A tryptophan sits on a loop of group IIE phospholipase A2 from Colubroidea, offering its broad ring to any binder that settles there. Around it lies a site built from helices and loops, where greasy side chains mix with charged ones.

The target sequence is: DRTPHVLVFASANLIQFGRIIEHLTGKHAFIYNGYGCYCGWGGSRQPVDATDWCCQAHDCCYQALSLRHCKPKVEKYFYSLGKDTVTCGGETECRRQTCECDKAAALCFRRSVFQDRFICYPNLLCQGPTPPCQDSYPLRKRR

The starting design, an 84-residue minibinder that meets the site with two helices, is: GLEQAIKDYKKFMLGIVNLWHKAFQKFLRKMAEILANAGKMSPEEVKEKIEAILNEFLEEIARLEKRFFKESKPYLARIKKAMQ

All structures and outcomes here come from computer prediction, not laboratory measurement. Each candidate is made from, and compared with, the best design so far, called the reference. Replacements are always in the binder.

## Candidate 1: position 61

Tyrosine in place of Ile61, on the second helix, is predicted to boost binding greatly. The isoleucine only grazes the target's Ser11, whereas tyrosine rests against the target's Leu14 and Phe30 and hydrogen-bonds to its Asn33. A long ring with a polar tip seems well suited to this partly greasy, partly polar spot. This candidate becomes the reference.

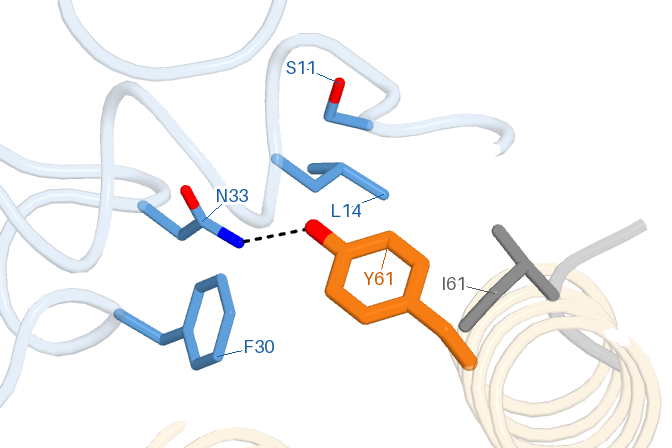
Tyrosine (new side chain, orange) in place of Ile61 (old, gray), with target residues Ser11, Leu14, Phe30 and Asn33 in blue. The close-ups each come from a single predicted structure, whose polar contacts are dashed; the discussion ignores those that don't recur across predictions.

## Candidate 2: position 17

With serine in place of Val17, on the first helix, the design scores below the reference. Valine lies against the target's Phe30 and Ile31, while serine hydrogen-bonds to the Phe30 backbone. That bond probably fails to repay the lost hydrophobic contact, and valine stays.

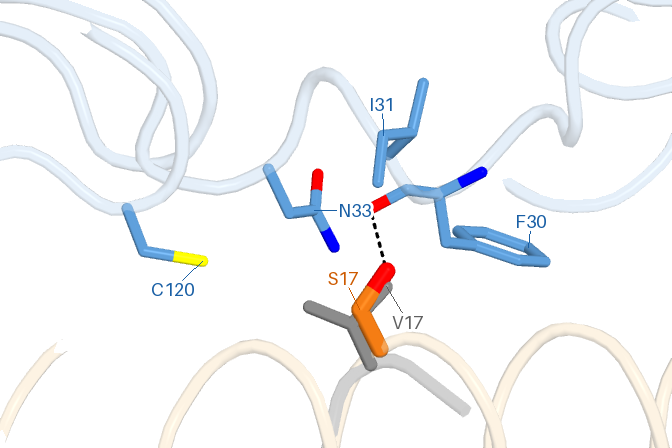
Serine in place of Val17, near the target's Phe30 and Ile31.

## Candidate 3: positions 10, 54 and 69

This candidate puts leucine in place of Lys10, tyrosine in place of Leu54 and glutamate in place of Phe69. It scores far below the reference and is dropped.

Beforehand, Lys10 hydrogen-bonds to the backbone of the target's Arg117, Leu54 touches the target's Ala10 and Ile15, and Phe69 meets the target's loop tryptophan, Trp41. The variant cannot be placed reliably on the target, so its contacts are unknown and no single replacement can be blamed.

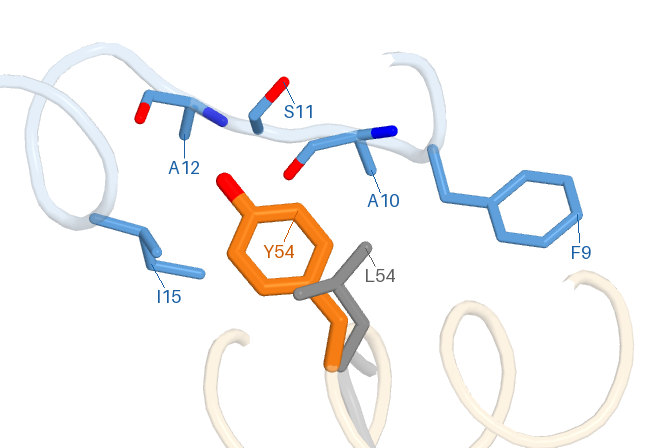
Tyrosine in place of Leu54, overlaid on the reference pose near the target's Ala10 and Ile15.

## Candidate 4: position 47

Valine in place of Lys47 leaves predicted binding essentially unchanged. Neither side chain makes lasting contact with the target from this part of the second helix, which likely explains the indifference. The reference keeps its lysine.

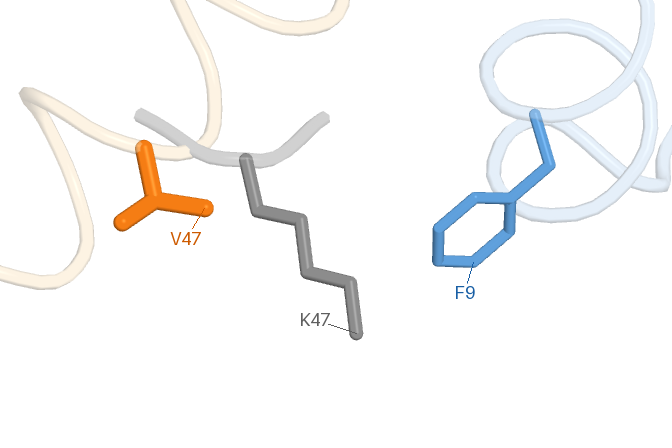
Valine in place of Lys47, with the target's Phe9.

## Candidate 5: positions 24, 27 and 68

Together, isoleucine in place of Phe24, methionine in place of Phe27 and tyrosine in place of Phe68 are predicted to diminish binding sharply. On the first helix, Phe24 spans the target's Ile15, Arg19, Glu22 and Phe30, but isoleucine reaches only Ile15. The new methionine and tyrosine keep their predecessors' target partners, Ile15 and Trp41 respectively. Suspicion falls on position 24, though the combination cannot prove it. None of these replacements is kept.

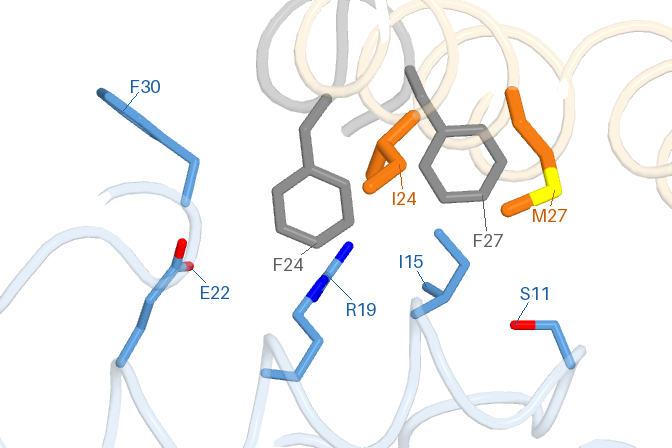
Isoleucine in place of Phe24 and methionine in place of Phe27, with the target's Ile15, Arg19, Glu22 and Phe30.

## Candidate 6: position 21

A design with tyrosine in place of His21 scores about level with the reference. The histidine, on the first helix, both leans on the target's His28 and hydrogen-bonds to it. Tyrosine keeps the contact without the bond, suggesting that either ring will serve. Histidine remains.

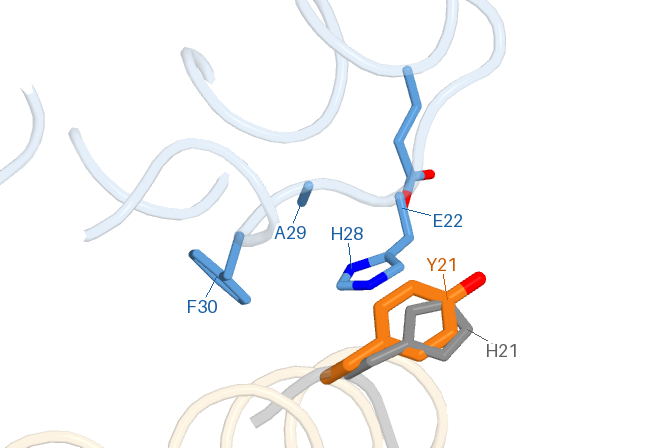
Tyrosine in place of His21, beside the target's His28.

## Candidate 7: position 10

Isoleucine in place of Lys10, on the first helix, is predicted to diminish binding severely. Lysine lies along the target's Cys120 and donates a hydrogen bond to the backbone of its Arg117. With isoleucine, no dependable arrangement of the complex emerges. A short, branched hydrocarbon cannot supply that bond, which may account for this result and contribute to that of candidate 3. The reference stands.

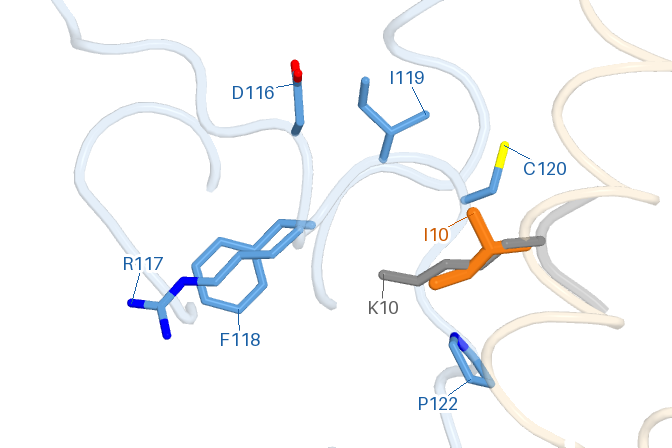
Isoleucine in place of Lys10, overlaid on the reference pose near the target's Arg117 and Cys120.

## Candidate 8: position 54

With glutamate in place of Leu54, on the second helix, the design scores above the reference. Leucine touches the target's Ala10 and Ile15. Glutamate gives up Ala10, stays against Ile15 and adds a salt bridge to the target's Lys76. Its carbon stem apparently does part of leucine's job while its acidic tip pairs with the positive charge. The replacement is carried forward.

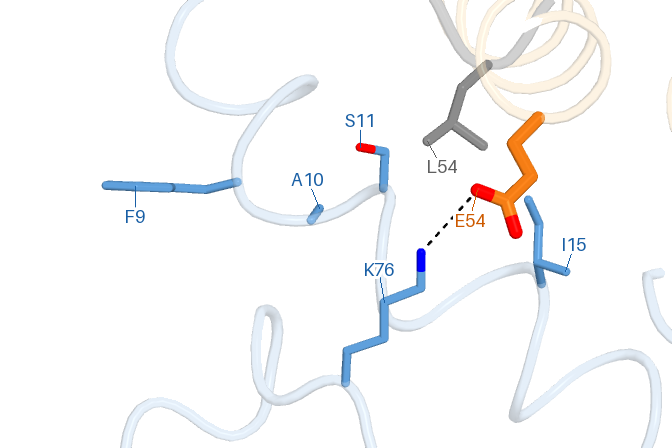
Glutamate in place of Leu54, with the target's Ala10, Ile15 and Lys76.

## Candidate 9: position 24

Asparagine in place of Phe24 scores far below the reference. The phenylalanine now covers the target's Ile15, Gly18, Arg19, Glu22 and Phe30, whereas the small, polar asparagine merely brushes Glu22. Glycine has no side chain, so it plausibly leaves a hollow on the target helix that a flat ring can fill. This lone replacement supports the suspicion raised by candidate 5, and Phe24 stays.

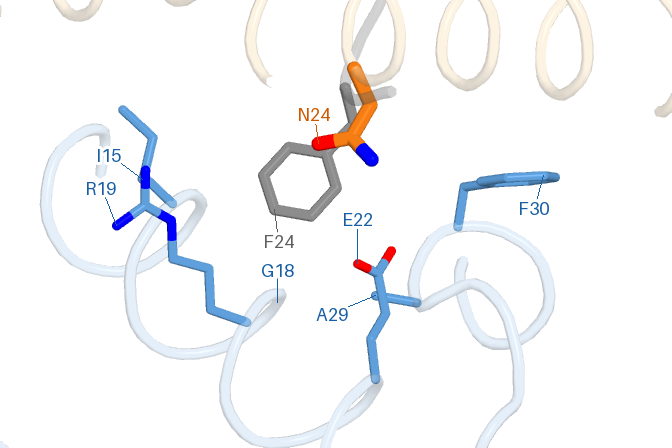
Asparagine in place of Phe24, with the target's Ile15, Gly18, Arg19, Glu22 and Phe30.

## Candidate 10: positions 6, 10 and 31

Valine in place of Ile6, arginine in place of Lys10 and aspartate in place of Met31, all on the first helix, are jointly predicted to boost binding.

Valine preserves isoleucine's contacts with the target's Pro122 and Leu125. Arginine trades lysine's hydrogen bond to the target backbone at Arg117 for backbone bonds at Asp116 and Ile119, while lying against Arg117 and Cys120. Aspartate forms a salt bridge with the target's Arg19, where methionine has no consistent partner. Either polar change could explain the gain, but neither is tested alone. All three replacements enter the reference.

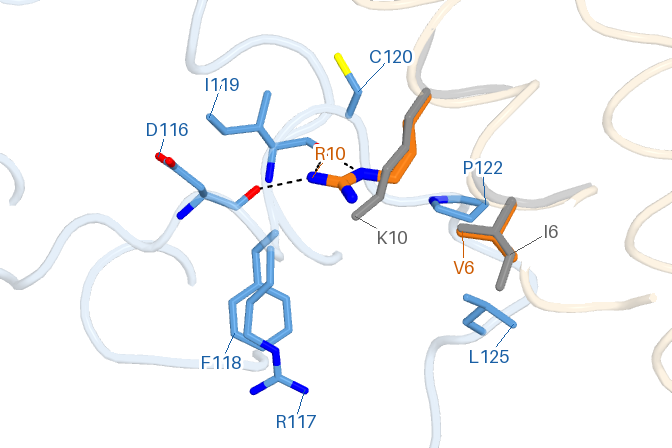
Arginine in place of Lys10 and valine in place of Ile6, with the target's Asp116, Ile119, Pro122 and Leu125.

## Candidate 11: position 69

Predicted binding holds steady with valine in place of Phe69, on the second helix. Phenylalanine touches the target's Trp41, and valine loses that contact. The loss may be cheap because the binder's Met13, Trp20, Glu65 and Phe68 also surround the tryptophan. The reference is unchanged.

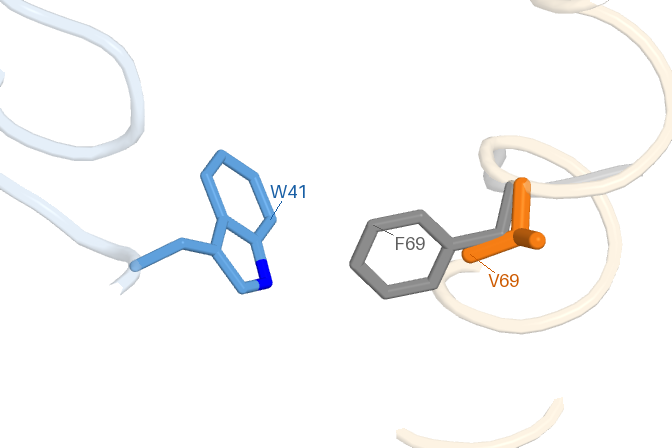
Valine in place of Phe69, with the target's Trp41.

## Candidate 12: position 57

Putting glutamine in place of Phe57 is predicted to diminish binding greatly. From the second helix, phenylalanine bridges the target's Ile15 and Phe30, but glutamine retains only Ile15. A polar amide is probably a poor substitute between these hydrophobic side chains. Phenylalanine is retained.

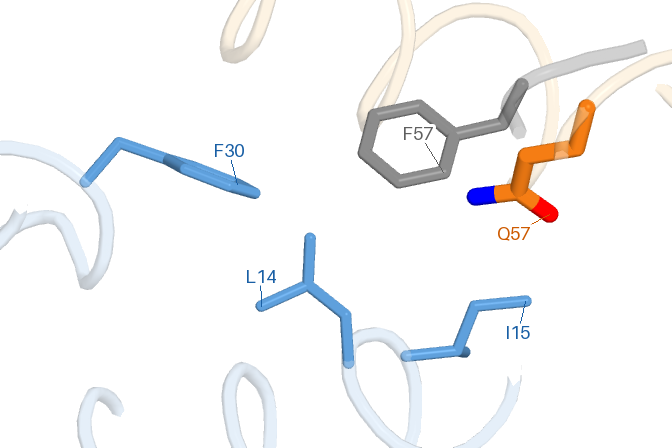
Glutamine in place of Phe57, with the target's Leu14, Ile15 and Phe30.

## Candidate 13: positions 14, 57 and 76

Here the binder carries proline in place of its own Leu14, aspartate in place of Phe57 and phenylalanine in place of Leu76, and it scores far below the reference. Proline loses the target's Cys120, aspartate loses its Ile15 and Phe30, and position 76 shifts from the target's Leu124 to Pro122. Proline can distort a helix, and a charge is costly in greasy surroundings, so several causes are plausible. The set is discarded.

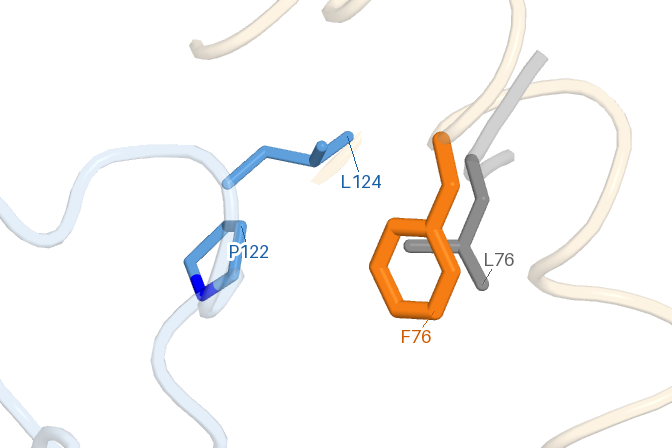
Phenylalanine in place of Leu76, with the target's Pro122 and Leu124.

## Candidate 14: positions 54, 57 and 83

Combining aspartate in place of Glu54, glycine in place of Phe57 and isoleucine in place of Met83 is predicted to diminish binding steeply. Aspartate keeps the salt bridge to the target's Lys76 but no longer reaches Ile15. Glycine gives up the target's Ile15 and Phe30. Isoleucine just skims the target's Leu125, where methionine meets both Leu124 and Leu125. Losing Phe57 fits candidate 12, although every replacement here sheds packing. None goes forward.

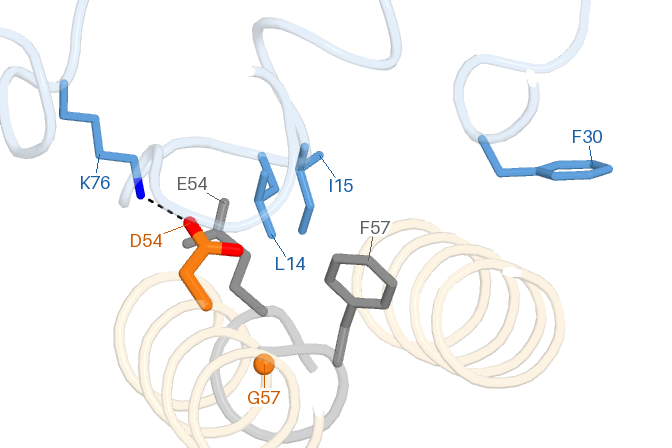
Aspartate in place of Glu54 and glycine in place of Phe57, with the target's Ile15, Phe30 and Lys76.

## Candidate 15: positions 24, 61 and 65

With tyrosine in place of Phe24, methionine in place of Tyr61 and isoleucine in place of Glu65, the design scores far below the reference. Position 24 keeps only the target's Phe30. Methionine loses the hydrogen bond to the target's Asn33 and hardly reaches its Leu14 and Phe30. Isoleucine exchanges glutamate's hydrogen bond to the target's Trp41 for contact with its Leu7. These effects cannot be separated, and the reference stands.

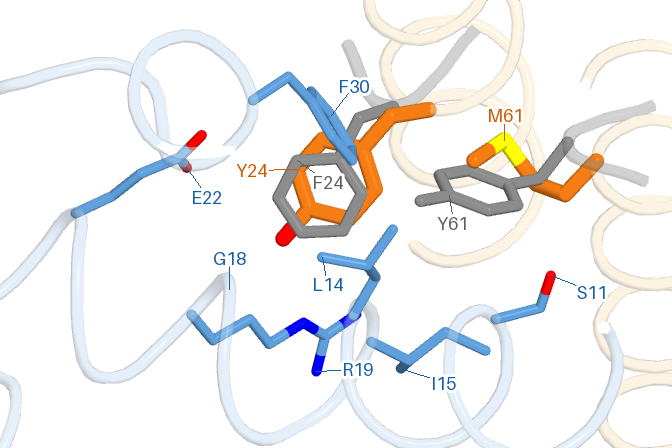
Tyrosine in place of Phe24 and methionine in place of Tyr61, with the target's Leu14, Ile15 and Phe30.

## Candidate 16: position 20

Methionine in place of Trp20 makes little difference to predicted binding. The tryptophan, on the first helix, contacts the target's Phe30, Asn33 and Trp41. Methionine still reaches both aromatic residues, so a flexible hydrophobic chain appears sufficient. Trp20 stays.

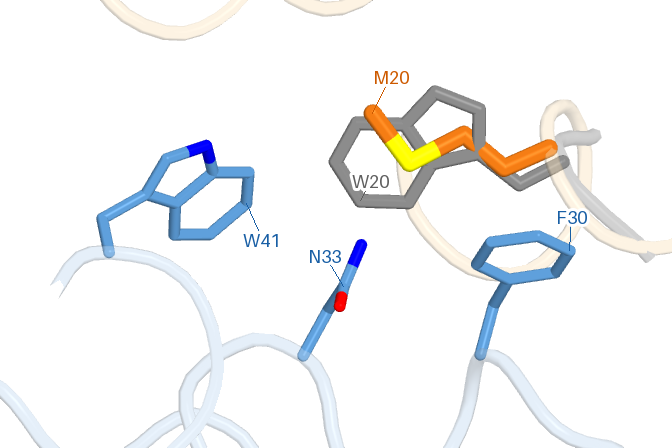
Methionine in place of Trp20, with the target's Phe30, Asn33 and Trp41.

## What this target wants

The best design overall is candidate 10, which scores far above the start. It carries the replacements Val6, Arg10, Asp31, Glu54 and Tyr61.

Its sequence is: GLEQAVKDYRKFMLGIVNLWHKAFQKFLRKDAEILANAGKMSPEEVKEKIEAIENEFLEEYARLEKRFFKESKPYLARIKKAMQ

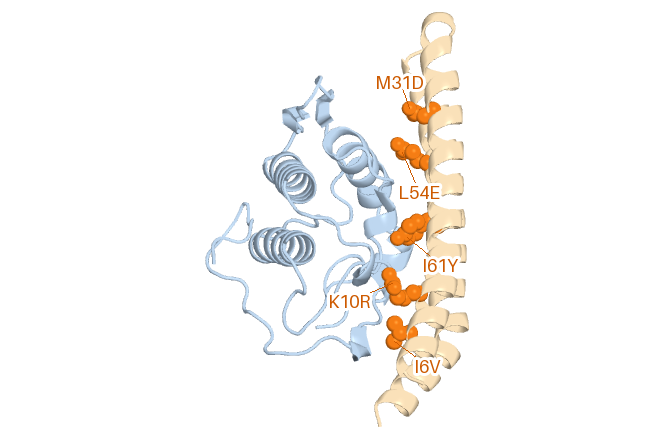
The final complex, with the target in pale blue, the binder in pale orange and side chains that differ from the start as orange spheres.

The predictions favor an aromatic core on the binder: phenylalanines at 24 and 57 against the target's Ile15 and Phe30, and tyrosine at 61 reaching its Asn33. They also favor a hydrophobic residue at binder position 17 and a long hydrogen-bond donor, lysine or arginine, at 10. Glutamate at 54 suits the target's Lys76, and aspartate at 31 may likewise suit its Arg19, though that evidence comes from a combined change.

Binder positions 20, 21, 47 and 69 each tolerate the replacement tried there on its own. What the predictions disfavor is putting small or polar side chains in the hydrophobic core, or a purely greasy one at position 10, where the target's backbone offers hydrogen bonds.